Client: The target is the CRISPR-associated endoribonuclease Cas2 from the TACK group: MYTLVIYDIPDDGVRVKVSDLCKRFGLARIQKSAFLGDLSSSVRKELVAALRRVLGERDGNIQVFVICRADLSLRTVIGKPFHEYISEAGDLFV

The starting nanobody, numbered sequentially, is: QVQLVESGGGLVQAGGSLRLSCAASGSVSIIRGMGWYRQAPGKQRELVAAIHYSGGPYYADSVKGRFTLSRDNAKNTVYLQMNSLKPEDTAVYYCNVLISGEYWGQGTQVTVSS

A model of the two together, with the target as the first chain:
Amino acid sequence: MYTLVIYDIPDDGVRVKVSDLCKRFGLARIQKSAFLGDLSSSVRKELVAALRRVLGERDGNIQVFVICRADLSLRTVIGKPFHEYISEAGDLFV
Amino acid sequence: QVQLVESGGGLVQAGGSLRLSCAASGSVSIIRGMGWYRQAPGKQRELVAAIHYSGGPYYADSVKGRFTLSRDNAKNTVYLQMNSLKPEDTAVYYCNVLISGEYWGQGTQVTVSS
């Protein structure tokens, strides 16, 4: 299952910590504040717990979606690709 | 409780190579991954490379193609092979583990001379 993490966080320090967590869990950045990757349900729960601790009671919003492979394969990308979301597999995100 | 020991830093000429090691000890079974951060004087600490043990590696754009992570599970050690080093890679390099708490090593200095 693919995990999509999107967020809107005003504090630069908290925002960097959130993006670092997403990177460390193996998610690829697909927009300035959006990350996508293939996670098991147990790893996704671990990520959600870590994101909750980083945000705490600070201003901001984090949303986590589960997307099956079939629905993700129907995604259309319009415009210039965001460099970081191009995985080492290369073709999954274009 | 986890302890982390970095090693392999030093002084190297631009274009040279170094291999950093991060050895974990203690309750190593709870470790889900390892990451490398670096901090240059007067700069914020930045994520350079990381690996989740259930996933593939991450590399910052500034080091992609030059730095390579590898791990030795038997030794609970992660390596950062740094090739084609540039003066802007000069920093203290810290390793950190991906678990419920924050565990950091002491840091190892990397200095790249021109």

Consultant: All structures and binding effects here are model predictions, not experimental findings.

Client: Is Ile51 to Ser with Val97 to Leu a gain or a loss for binding?

Consultant: A large predicted loss. Ile51 in CDR2 and Val97 in CDR3 only graze the target's Arg24, yet the edited nanobody has no reliable placement. Such faint contacts don't explain it. The starting design remains our template.

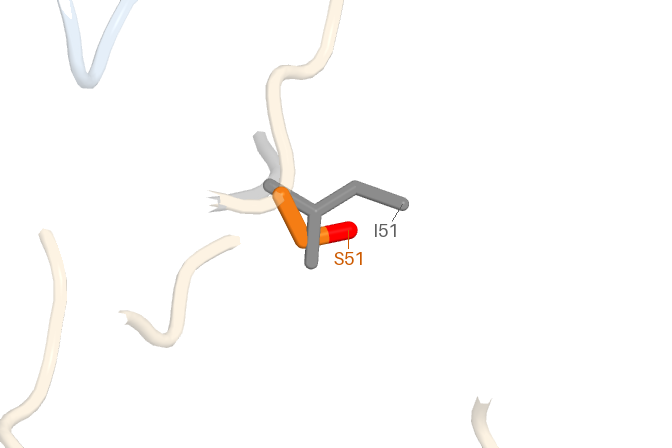
Ile51 to Ser on the template's pose, with no target residue near enough to draw; close-ups show old side chains gray, new ones orange and target residues blue. Here and below, any dashes link polar atoms that lie close in one sampled model; the description keeps to bonds found in a majority of the models.

Client: Would Ile30 to Asn with Ser100 to Thr bind better or worse than the template?

Consultant: Better, by prediction, so this becomes the template. Position 30 in CDR1 makes no lasting contact either way. In CDR3, Ser100 only brushes the target's Arg53, whereas Thr100, with its extra methyl, rests against it. Framework Tyr37 also settles against the target's Asp20, already its hydrogen-bond partner. The closer fit may help, but neither edit is tested alone.

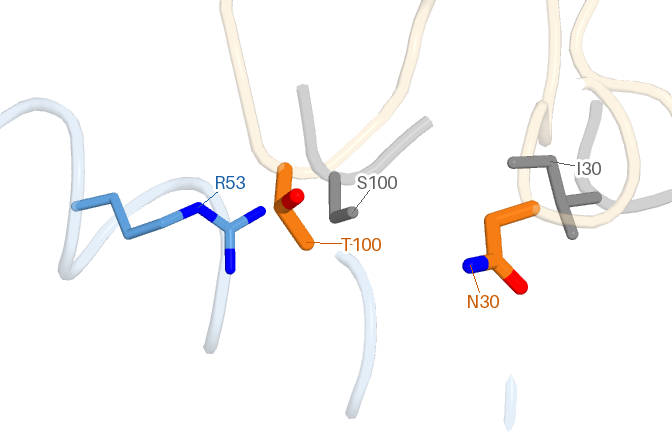
Ser100 to Thr and Ile30 to Asn, with the target's Arg53.

Client: Does Gly33 to Pro with Leu98 to Ile improve binding, or is it a liability?

Consultant: It's a major predicted liability. In the template, Gly33 in CDR1 skims the target's Arg24, and Leu98 in CDR3 lies against Arg24 and Phe25. Afterward, no dependable complex emerges. Proline restricts the backbone and isoleucine branches closer to it, so either could spoil the fit.

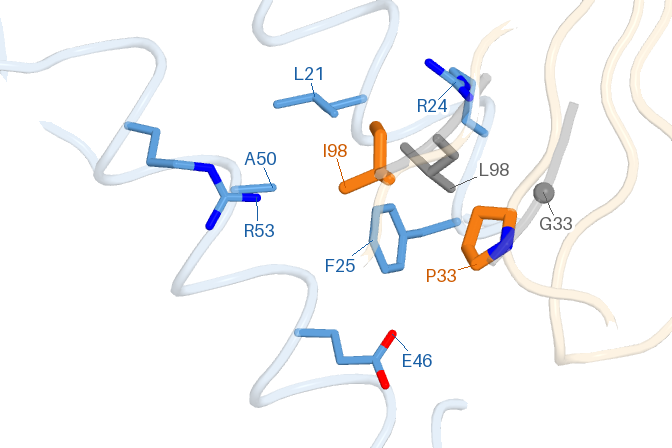
Leu98 to Ile and Gly33 to Pro, with target residues including Arg24 and Phe25.

Client: Is Tyr58 to Arg a gain or a loss?

Consultant: Seemingly a heavy loss in modelled binding. Tyr58 in CDR2 leans on the target's Lys23, and with arginine the docking becomes uncertain. An aromatic ring offers a broad surface for lysine's hydrocarbon stem, which a flexible, positive side chain probably cannot replace.

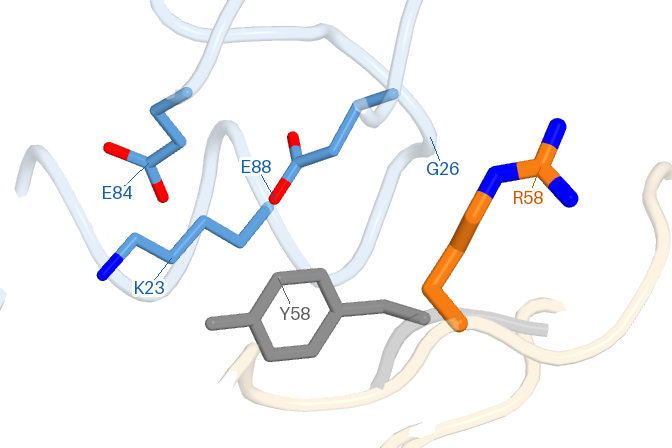
Tyr58 to Arg on the template's pose, with the target's Lys23, Gly26, Glu84 and Glu88.

Client: Would Tyr59 to His with Leu98 to Val bind better or worse?

Consultant: Much worse, the model predicts. Tyr59 in CDR2 has no regular partner, while Leu98 covers the target's Arg24 and Phe25. The variant finds no convincing position. Valine may be too short for that patch, though the histidine could also be responsible.

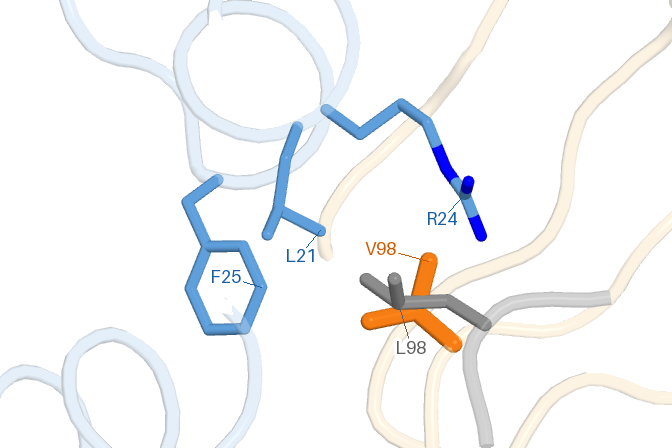
Leu98 to Val, with the target's Leu21, Arg24 and Phe25.

Client: Does Met34 to Asp with Asn96 to Trp help or hurt?

Consultant: It's predicted to hurt badly. Asn96 in CDR3 hydrogen-bonds to the target's Arg24, including through backbone, while Met34 in CDR1 hardly reaches it. The edited binder cannot be placed with confidence. Tryptophan may crowd Arg24, and aspartate puts charge at a position that usually faces the nanobody's core.

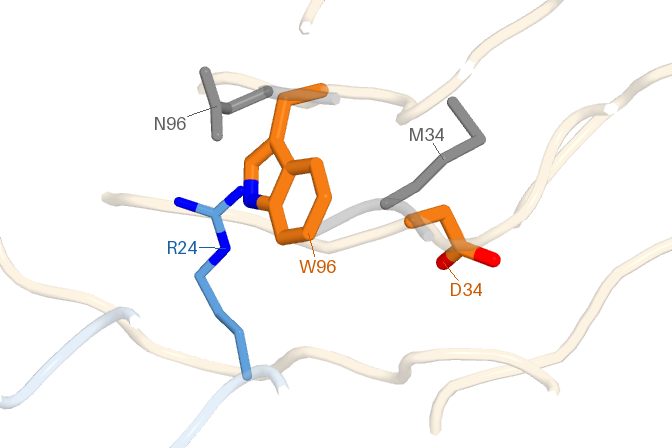
Asn96 to Trp and Met34 to Asp, with the target's Arg24.

Client: Gain or loss for Arg32 to Tyr with Gly35 to Val?

Consultant: A steep predicted loss. Arg32 in CDR1 lies against the target's Glu46 and forms a salt bridge with it; nearby Gly35 grazes Arg24. With the edits, the binding arrangement is unresolved. Tyrosine cannot supply the charge, and valine adds bulk near Arg24, so both are suspects.

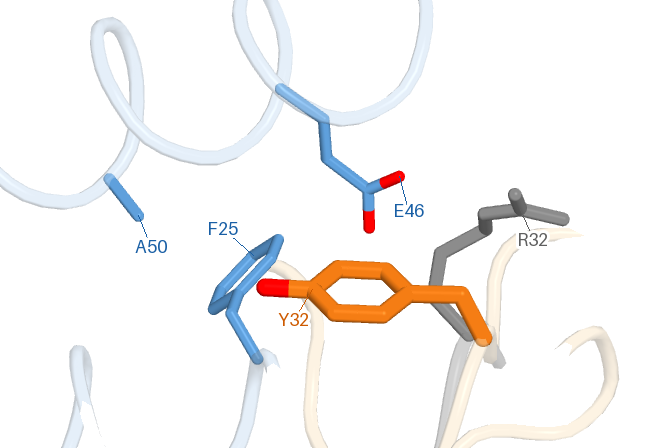
Arg32 to Tyr on the template's pose, with the target's Phe25, Glu46 and Ala50.

Client: Would the binder's Tyr53 to Arg do better or worse than the template?

Consultant: Far worse, as modelled. This CDR2 tyrosine makes no consistent target contact in the current template, yet arginine leaves the complex ill-defined. The contacts offer no explanation.

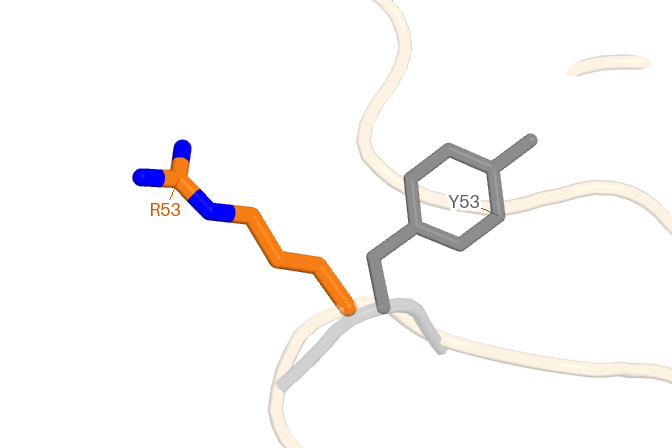
Tyr53 to Arg on the template's pose, with no target residue near enough to draw.

Client: Does Gly33 to Thr improve binding, or is it a liability?

Consultant: It greatly improves predicted binding and becomes the template. Where glycine only skims the target's Arg24, threonine hydrogen-bonds to it and nestles against both Arg24 and Phe25. Its hydroxyl and methyl seem well matched to that mixed polar and greasy spot. The binder's Glu102 in CDR3 also gains a salt bridge to Arg24, while Asn96's backbone bond and Leu98's packing with that arginine disappear.

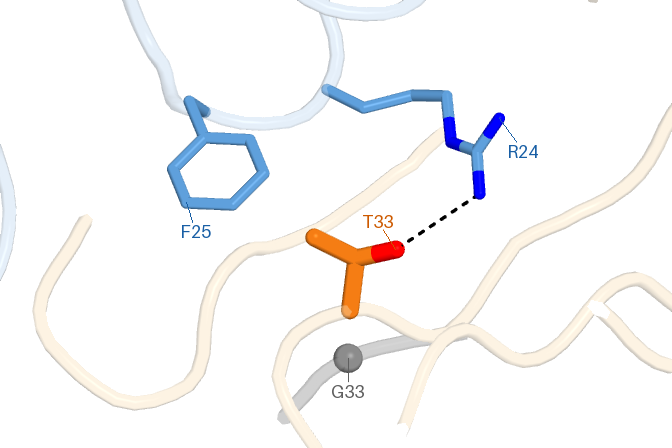
Gly33 to Thr, with the target's Arg24 and Phe25.

Client: Is Tyr53 to Asp a gain or a loss?

Consultant: A large computed loss. In this template, the binder's Tyr53 hydrogen-bonds to the target's Glu46, whereas aspartate holds no lasting contact. The binder's His52 loses its own bond to Glu46, and Thr33 slips off Phe25. Repulsion from Glu46 may contribute, but arginine also fares poorly here, suggesting that tyrosine itself matters.

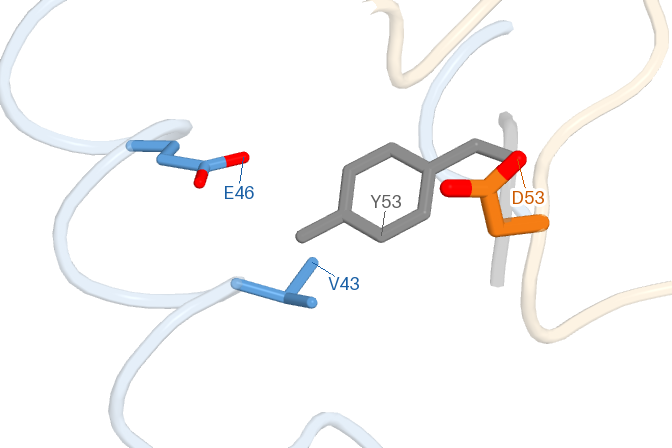
Tyr53 to Asp, with the target's Val43 and Glu46.

Client: Would Ser54 to Tyr with Tyr58 to Glu bind better or worse?

Consultant: Much worse, by prediction. Ser54 in CDR2 just reaches the target's Val43, and Tyr58 supports Lys23. The variant has no trustworthy placement. Glutamate might seem a natural partner for lysine, but it gives up the ring; the added bulk at 54 could equally be the trouble.

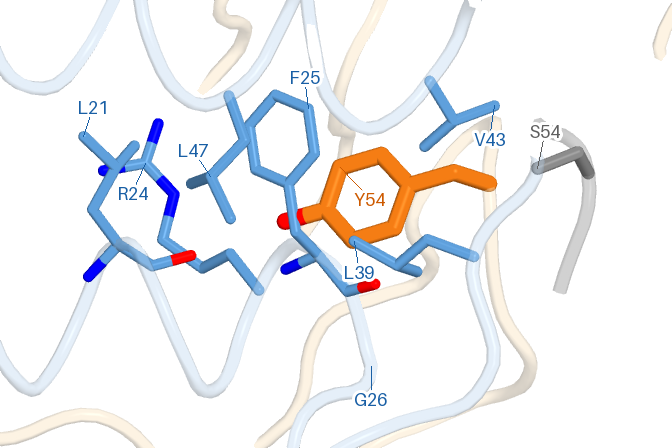
Ser54 to Tyr on the template's pose, with target residues including Phe25, Leu39 and Val43.

Client: Does Arg32 to Lys with Glu102 to Asp help or hurt?

Consultant: It helps predicted binding, and both edits join the template. Lys32 keeps the packing and salt bridge with the target's Glu46, and Asp102 keeps the salt bridge with Arg24. Shorter side chains may hold these charge pairs more neatly, but the unchanged contacts don't reveal why, or which edit matters.

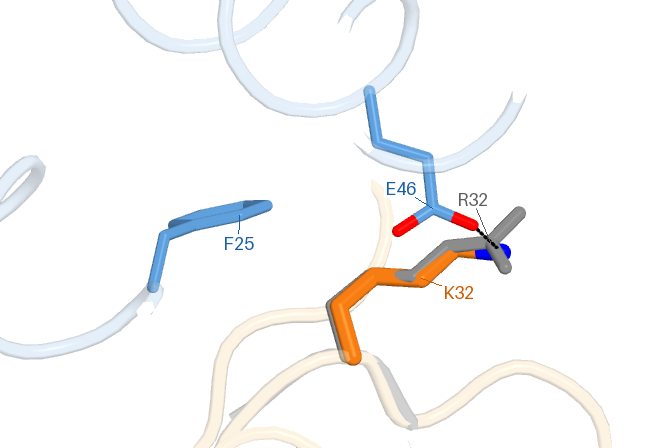
Arg32 to Lys, with the target's Phe25 and Glu46.

Client: Gain or loss for Tyr58 to Ile with Asp102 to Val?

Consultant: A severe predicted loss. The edits remove the ring beside the target's Lys23 and the negative charge paired with Arg24, and no credible docking remains. Either removal could account for it.

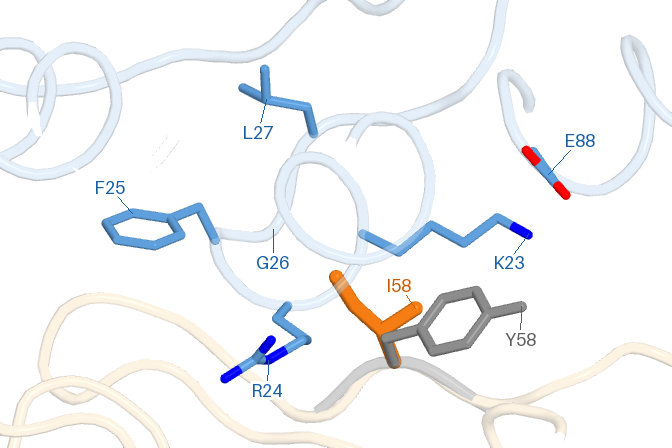
Tyr58 to Ile on the template's pose, with target residues including Lys23 and Arg24.

Client: Would Tyr53 to Asp with Leu98 to Val bind better or worse?

Consultant: Far worse, as computed. The binder's Tyr53 now both hydrogen-bonds to and rests on the target's Glu46, while Leu98 sits against Phe25. With both replaced, the binder's position is uncertain. The aspartate edit is harmful alone in the previous template, so valine's share is unclear.

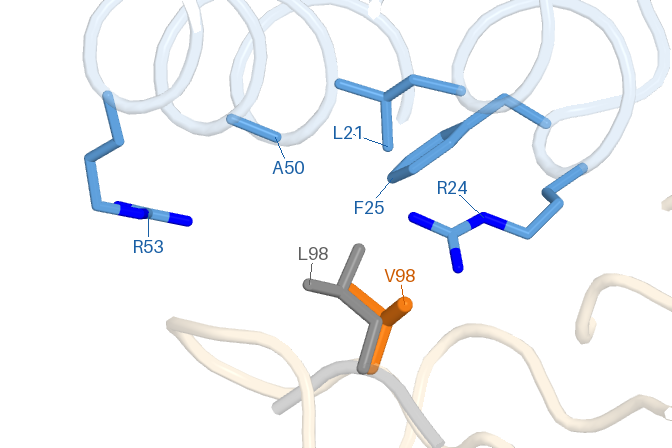
Leu98 to Val, with target residues including Arg24, Phe25 and Ala50.

Client: Does Tyr58 to Leu improve binding, or is it a liability?

Consultant: It's a serious predicted liability. Leucine still lies against the target's Lys23, but the binder's His52 loses its hydrogen bond to Glu46. The binder's Asp61 is no longer close to the like-charged target Glu88, yet that apparent relief doesn't compensate. I infer that tyrosine helps seat CDR2 in a way that hydrophobic contact alone cannot.

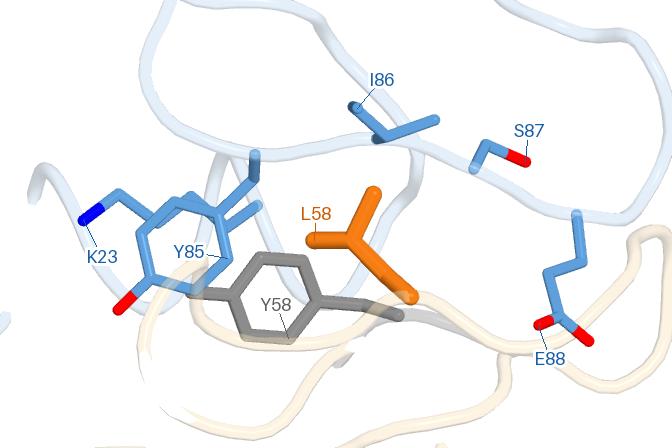
Tyr58 to Leu, with target residues including Lys23 and Glu88.

Client: Is Asn96 to Lys a gain or a loss?

Consultant: A large expected loss. Asn96 hydrogen-bonds to the target's Arg24, and lysine leaves no reliable complex. Like tryptophan, it is larger and lacks asparagine's side-chain oxygen for accepting a bond from arginine. Its positive charge probably adds repulsion.

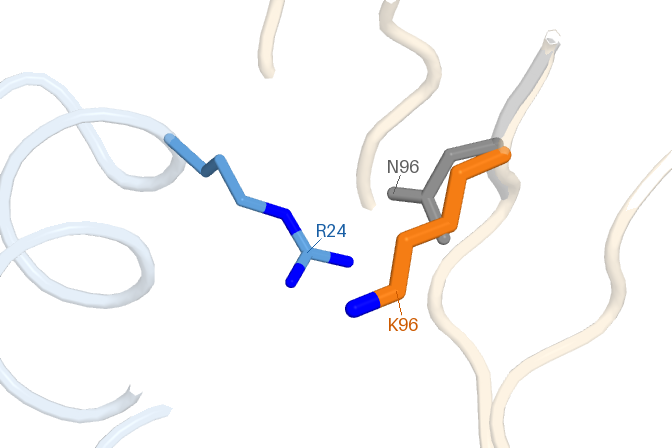
Asn96 to Lys on the template's pose, with the target's Arg24.

Client: Would Ser54 to Tyr with Asp102 to Tyr bind better or worse?

Consultant: Much worse, the model suggests. Tyr54 loses serine's faint touch on the target's Val43. Tyr102 trades the Arg24 salt bridge for glancing contacts with the target's Leu21, Arg24 and Val54, and the binder's His52 lets go of Glu46. The missing charge pair is a plausible cause, though not an isolated one.

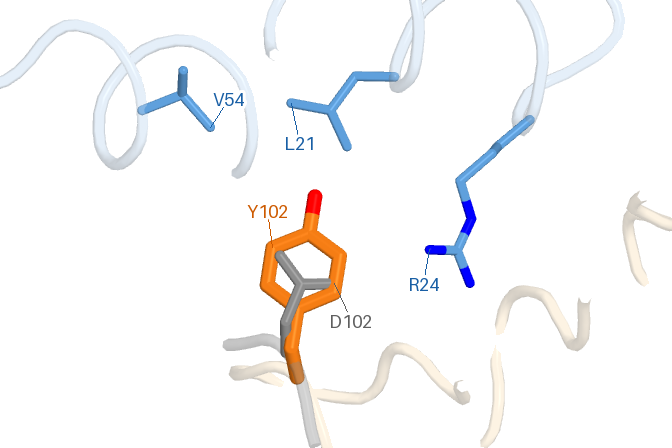
Asp102 to Tyr, with the target's Leu21, Arg24 and Val54.

Client: Does His52 to Tyr with Thr100 to Pro help or hurt?

Consultant: It sharply hurts predicted binding. Tyr52 preserves histidine's packing against the target's Phe25 and Val43 and its bond to Glu46, but the neighboring Tyr53 loses its hold on Glu46. Pro100 only brushes the target's Arg53, giving up threonine's packing and backbone hydrogen bond. The larger ring may displace its neighbor, and proline may reshape CDR3.

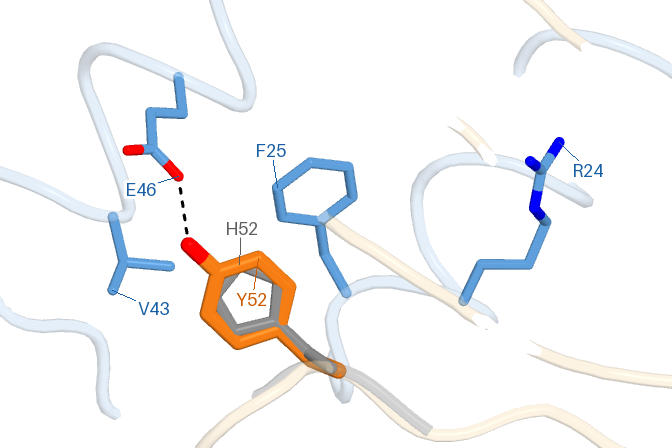
His52 to Tyr, with the target's Arg24, Phe25, Val43 and Glu46.

Client: Which design is best overall?

Consultant: The template carrying Ile30 to Asn, Arg32 to Lys, Gly33 to Thr, Ser100 to Thr and Glu102 to Asp. It has a confidently modelled interface and is predicted to bind far better than the start: QVQLVESGGGLVQAGGSLRLSCAASGSVSNIKTMGWYRQAPGKQRELVAAIHYSGGPYYADSVKGRFTLSRDNAKNTVYLQMNSLKPEDTAVYYCNVLITGDYWGQGTQVTVSS

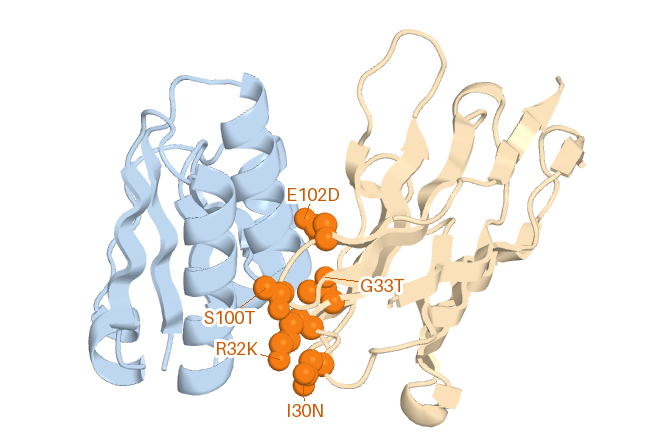
The final complex, with the target pale blue, the binder pale orange and side chains that differ from the start as orange spheres.

Client: What does this target want from a binder?

Consultant: The predictions favor a close fit around its helical residues Arg24, Phe25 and Glu46. Arg24 takes compact hydrogen-bonding partners at binder positions 33 and 96 and an acid at 102, with Leu47 and Ala50 alongside. Thr33 is the clearest single gain, and it joins His52 and Leu98 against Phe25. Glu46 takes a positive side chain at 32 and hydrogen bonds from His52 and Tyr53. Further out, the binder's Tyr37 holds the target's Asp20, Tyr58 supports Lys23, and Thr100 meets Arg53.

The predictions argue against replacing either tyrosine at 53 or 58, or putting lysine at 96. Designs that remove the charges at 32 or 102, alter Leu98, enlarge Ser54 or introduce proline at 33 or 100 also fare poorly, though that evidence comes only from paired edits.